Changing a nanobody against a Halorubrum BppU domain protein

The target is the BppU N-terminal domain-containing protein from Halorubrum: MAVELTNTDDQARTFHLALETESGMLDWQSHRTDAGVTERVTITPSGDASPVALHGSVEEFAGSVNILGVDDLDEDYCLRFNFWYEHPADERPQLAQVTDIEC

The starting nanobody, numbered sequentially rather than by an antibody scheme, is: QVQLQESGGGLVQTGGSLRLSCKASGRTSSIIAMAWSRQAPGKQREFVASIIVFIGETYYSGSVKGRFTVSRDNAKETVYLQMNDLKPEDSAVYYCAAQTEFGRVTSLESYDYWGRGTQVTVSS

Co-folded model of the target and the binder:
Amino acid sequence: MAVELTNTDDQARTFHLALETESGMLDWQSHRTDAGVTERVTITPSGDASPVALHGSVEEFAGSVNILGVDDLDEDYCLRFNFWYEHPADERPQLAQVTDIEC
Amino acid sequence: QVQLQESGGGLVQTGGSLRLSCKASGRTSSIIAMAWSRQAPGKQREFVASIIVFIGETYYSGSVKGRFTVSRDNAKETVYLQMNDLKPEDSAVYYCAAQTEFGRVTSLESYDYWGRGTQVTVSS
Repeated sequence: MAVELTNTDDQARTFHLALETESGMLDWQSHRTDAGVTERVTITPSGDASPVALHGSVEEFAGSVNILGVDDLDEDYCLRFNFWYEHPADERPQLAQVTDIEC
Repeated sequence: QVQLQESGGGLVQTGGSLRLSCKASGRTSSIIAMAWSRQAPGKQREFVASIIVFIGETYYSGSVKGRFTVSRDNAKETVYLQMNDLKPEDSAVYYCAAQTEFGRVTSLESYDYWGRGTQVTVSS
């Protein structure tokens, strides 16, 4: 599964991510993203455990998003997420699943 | 559904200490952050302290920094507020809160579940 980290701030920011599966939480990952940079990170679930939620934090913001589209047995899983840390004037980071099913 | 129950409030002398507890139940795996707030009579509810559950990072209001400590036990179901060097202006109803949606962990608007509160009274 892929997460695009977008830092629109004027300082480098560290994004924290963890995948939750049916069998529990995977280890947290930390990714330092430079000012004004978008980077793509990959989270690989271990074993066959189905993804349930993606958890994230950046600075004093934290949250999670429930993962959709995992239970379709007839399709390949294509799980993509945006994690967006916005300029202070916009103030609210976003963590959301991309609903486009094309990989 | 998350339910929160505070305990540990009471009467204490100026300079004393109290430890508040907040036990979470229900869908506790959805909790991203937990916070303490307080409200004194005639005042608005104010942020006191918060902890991001999974990474353990803590945040404090300026009025309590250095005196109060928020922590979480190994069971990850209970959050504590250790209050040291208590002052009469710390007297309030203290509320536990949980955040399950993305938001600023120092903003009370980010918290969607709230406990009933526990009274702390600091006498001079």

Nothing here has been measured; all structures and effects on binding are computed predictions.

Problem: In the binder's CDR2, Y59 hydrogen-bonds to the backbone of target E59 and rests against target E60. Is Y59L predicted to bind better or worse than the starting design?

Solution: Worse; predicted binding drops, and the starting design remains the running best. The variant has no reliable modelled pose. Leucine lacks tyrosine's hydroxyl and ring, which probably costs both contacts.

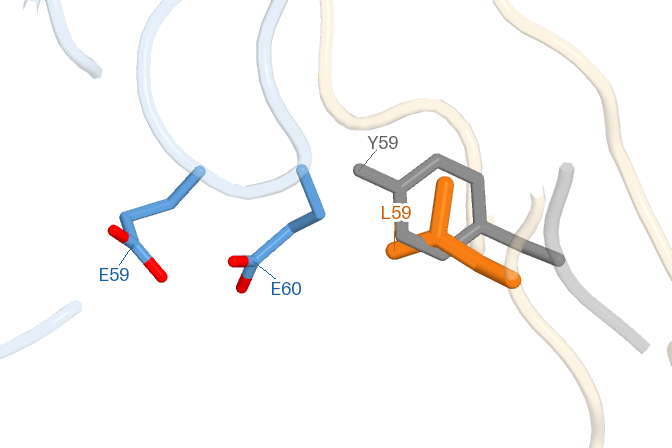
Y59L beside target E59 and E60, with the old side chain gray, the new one orange and target residues blue. Dashes in these pictures mark polar contacts in a single prediction; a bond that most other predictions lack is treated as absent in the text.

Problem: The binder's G103, in CDR3, shares a backbone hydrogen bond with target A62. Is G103P expected to make a worse binder?

Solution: Yes, it is predicted to bind worse and is dropped. Its placement becomes uncertain. Proline has no amide hydrogen and restricts the backbone, so it may disrupt pairing with the target's strand.

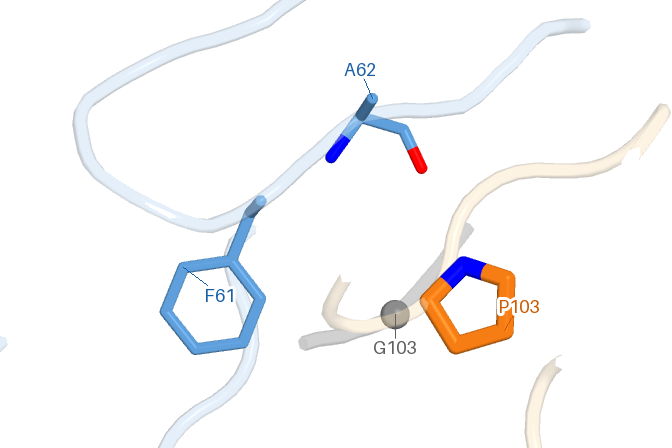
G103P beside target F61 and A62.

Problem: Binder Q99, in CDR3, hydrogen-bonds to the backbone of target A62. How would predicted binding shift with Q99M?

Solution: It would probably strengthen, making this the running best. Methionine gives up the hydrogen bond and packs against A62. A flexible nonpolar chain may suit alanine's methyl group better than a polar amide does.

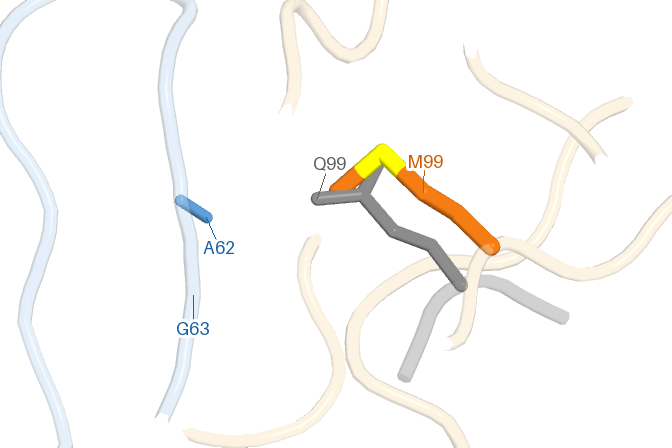
Q99M beside target A62 and G63.

Problem: Binder S29, in CDR1, has no lasting contact with the target. What is the predicted outcome of S29R?

Solution: An improvement, and the running best now carries S29R/Q99M. Arginine forms a salt bridge with target E20, apparently reaching a negative charge that serine is too short to use.

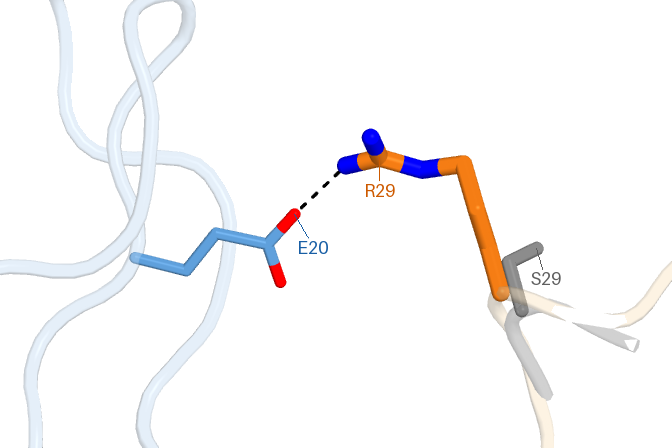
S29R beside target E20.

Problem: Binder I52, in CDR2, packs against target A62. Should I52G bind better or worse than the running best?

Solution: Much worse; predicted binding drops sharply, so isoleucine stays. No dependable pose emerges. Removing the side chain likely leaves a gap over A62 and may loosen CDR2.

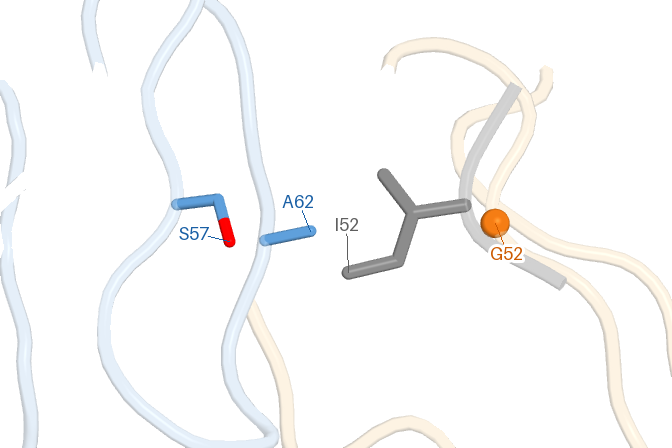
I52G beside target S57 and A62.

Problem: The binder's F54, in CDR2, lies against target W28, H55 and G56. Does F54Y give a worse predicted binder?

Solution: Yes, modelled binding is weaker, and phenylalanine is kept. Tyrosine still meets W28 and H55 but trades G56 for target M25. Its hydroxyl may be awkward to bury, though the contacts alone do not explain the loss.

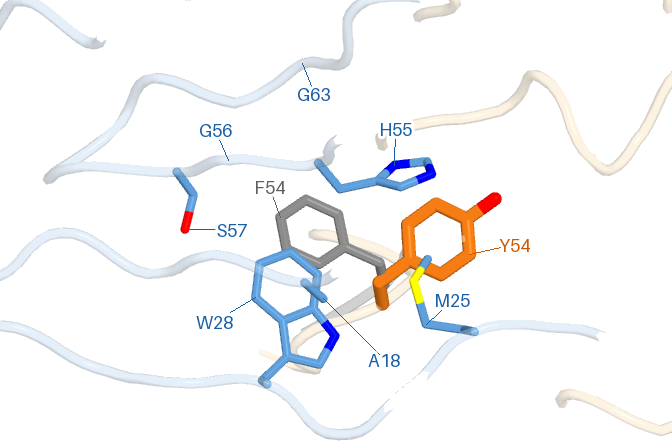
F54Y among target residues including M25, W28, H55 and G56.

Problem: Binder I32, in CDR1, sits on target A62 and G63. How would binding shift in the model with I32F?

Solution: It would likely weaken greatly, so the change is discarded. The model cannot place this variant with confidence. Those small target residues let the binder lie close to the strand, where a rigid ring may fit poorly.

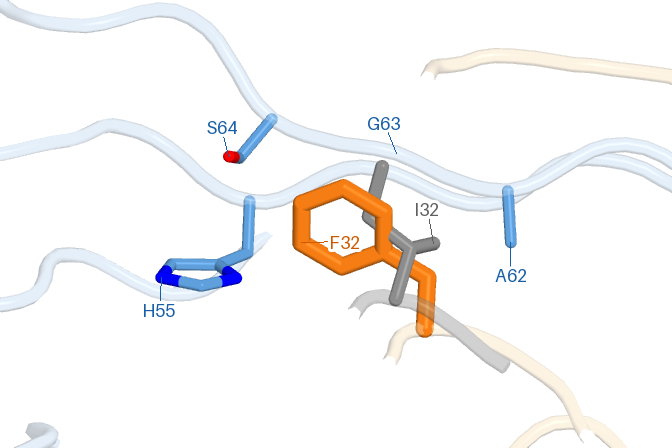
I32F beside target H55, A62, G63 and S64.

Problem: Binder T106, in CDR3, both hydrogen-bonds to and packs against target E60. What does the model predict for T106K?

Solution: A reduction in binding, so threonine stays. Lysine keeps the packing but loses the hydrogen bond and forms no salt bridge. A short, well-placed hydroxyl seems more useful here than a long positive side chain.

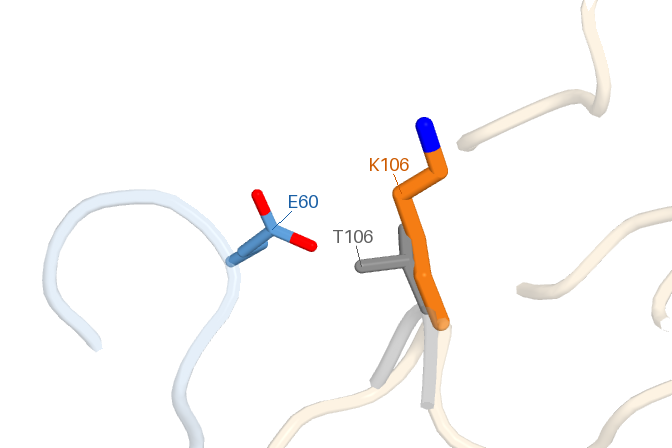
T106K beside target E60.

Problem: Binder I32 still covers target A62 and G63. Is I32Y expected to bind better or worse than the running best?

Solution: Far worse; predicted binding falls steeply and the variant is set aside. Again there is no trustworthy pose. Tyrosine fares like phenylalanine, suggesting that the ring they share is the difficulty.

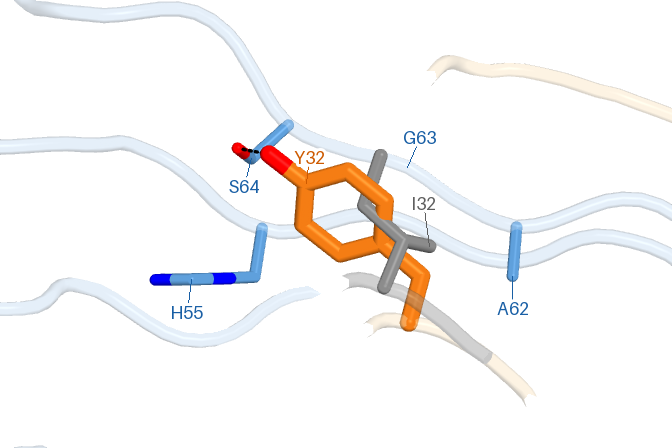
I32Y beside target H55, A62, G63 and S64.

Problem: Binder R29 forms a salt bridge with target E20. Is the modelled binder worse after R29H?

Solution: Yes, it is predicted to bind worse, and arginine remains. Histidine makes no persistent target contact. Shorter and mostly uncharged at neutral pH, it probably cannot replace the bridge.

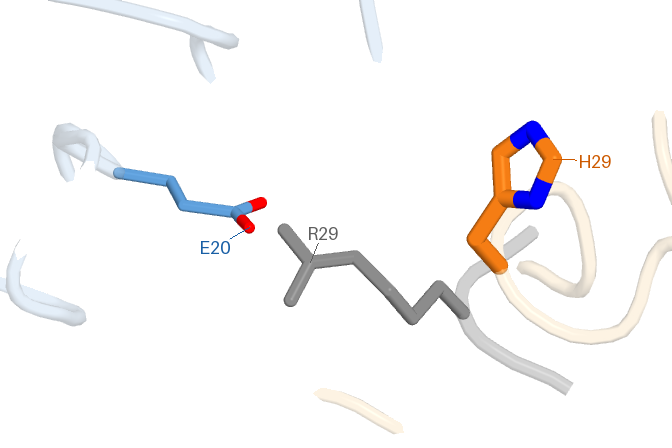
R29H beside target E20.

Problem: Binder T106 holds target E60 through packing and a hydrogen bond. How would T106G shift predicted binding?

Solution: It would likely weaken a great deal, and the running best stands. Glycine only grazes E60. Losing both interactions, perhaps with added loop flexibility, could explain why it fares worse than lysine.

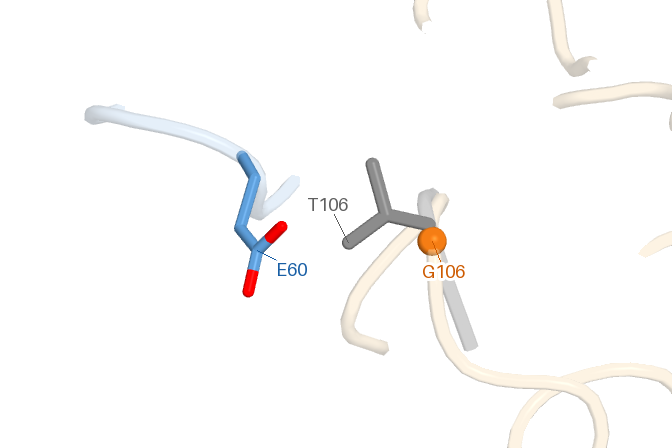
T106G beside target E60.

Problem: Binder E57, in CDR2, just brushes target H16. What is the computed binding outcome of E57V?

Solution: No meaningful shift is predicted, so glutamate stays. Valine has no regular contact with the target, and there was apparently little to lose.

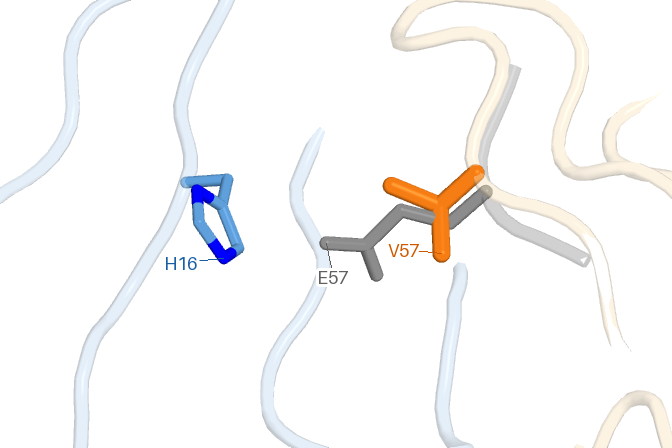
E57V beside target H16.

Problem: Binder F54 rests on target W28, H55 and G56. Does the model rate F54W better or worse than the running best?

Solution: Neither; predicted binding is about the same, and the change is not adopted. Tryptophan keeps W28 and H55 but loses G56. A larger ring seems tolerated, so size alone is unlikely to explain tyrosine's result.

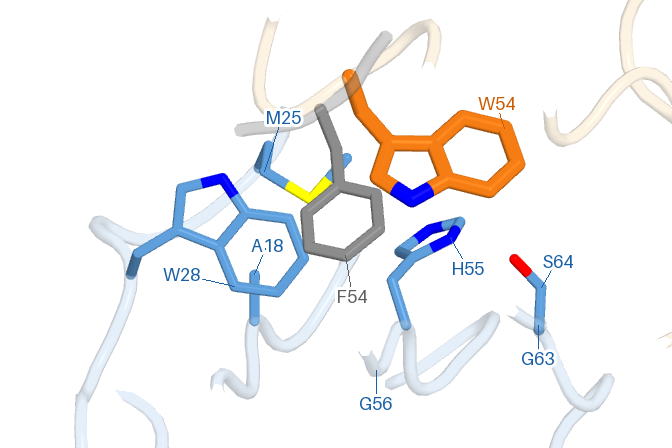
F54W among target residues including W28, H55 and G56.

Problem: Binder S110, in CDR3, makes no consistent target contact. Is S110E predicted to make a worse binder?

Solution: No, it binds better in the model and becomes the running best. Glutamate forms a salt bridge with R92 in a target loop, the likely source of the gain. Elsewhere, binder F54 picks up packing on target H16 and L17, while binder M99 loses its contact with target A62.

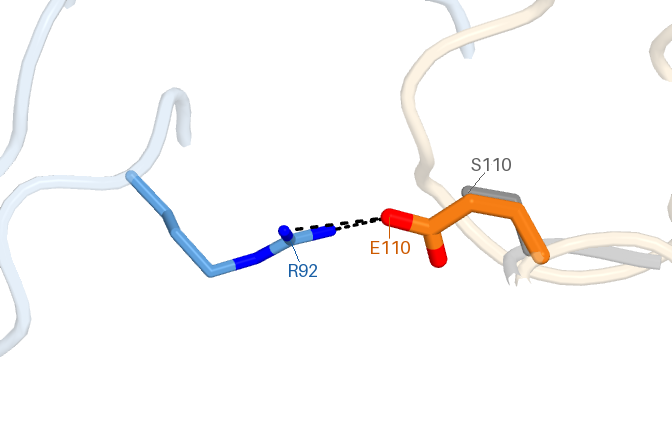
S110E beside target R92.

Problem: In this running best, binder I32 packs on target A62 and G63. How would I32H shift computed binding?

Solution: It would likely weaken, so isoleucine is retained. Histidine keeps both contacts and adds target S64, while binder F54 gains target M25 but loses H16, L17 and A18. Even this smaller ring may fit less well than isoleucine and nudge the neighbouring loop.

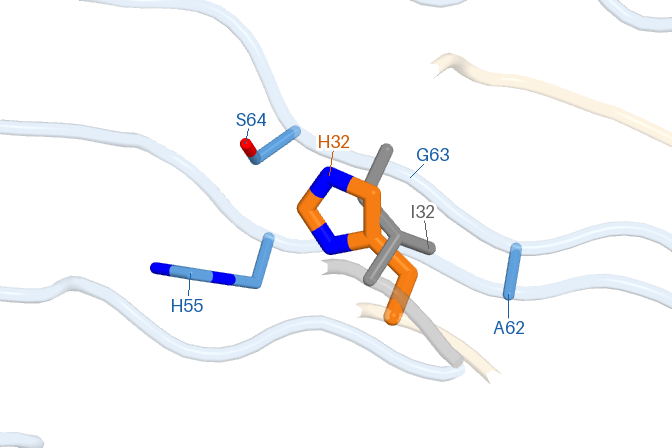
I32H beside target H55, A62, G63 and S64.

Problem: Binder R29 still pairs with target E20. What is the predicted outcome of R29S, which restores the starting residue?

Solution: A reduction, so arginine is kept. Serine loses the salt bridge and has no stable contact. Binder F54 gains a backbone hydrogen bond to target W28 but leaves H16, L17 and A18. The reversal supports the inference that the bridge still matters alongside S110E.

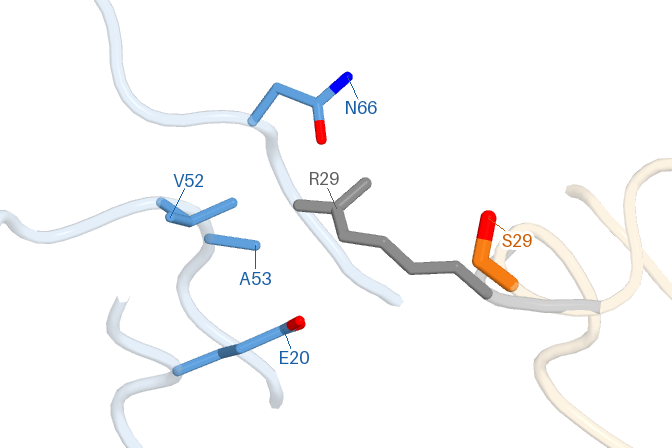
R29S with target E20, V52, A53 and N66.

The best design overall carries S29R/Q99M/S110E and is predicted to bind far better than the start, with moderate confidence in its modelled interface: QVQLQESGGGLVQTGGSLRLSCKASGRTRSIIAMAWSRQAPGKQREFVASIIVFIGETYYSGSVKGRFTVSRDNAKETVYLQMNDLKPEDSAVYYCAAMTEFGRVTSLEEYDYWGRGTQVTVSS

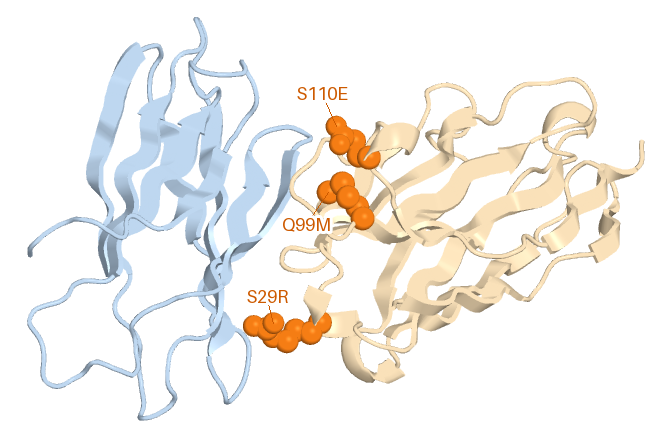
The final complex, with the target pale blue, the binder pale orange and side chains that differ from the start as orange spheres.

The predictions favor a binder that lies closely along target E59 to G63. Binder G103 and V105 pair with the target's backbone, while binder Y59, R104 and T106 surround target E60 with packing, hydrogen bonds and a salt bridge. Binder I32 and I52 supply branched nonpolar side chains over target A62. Methionine is preferred to glutamine at binder 99, although its packing does not persist in the final model.

Binder F54 and I55 cover target H16 and W28, and tryptophan is tolerated at 54. Binder F102 meets target F61, F83, P93 and L95, though it is never varied. Binder E57 hydrogen-bonds to target H16 in the final model, but seems dispensable in the earlier design where it is changed.

The predictions also favor long, complementary charges: arginine at binder 29 for target E20 and glutamate at binder 110 for target R92. In the binder, they disfavor rings at 32, glycine at 52 or 106, proline at 103, tyrosine at 54, leucine at 59, lysine at 106, and histidine or serine at 29.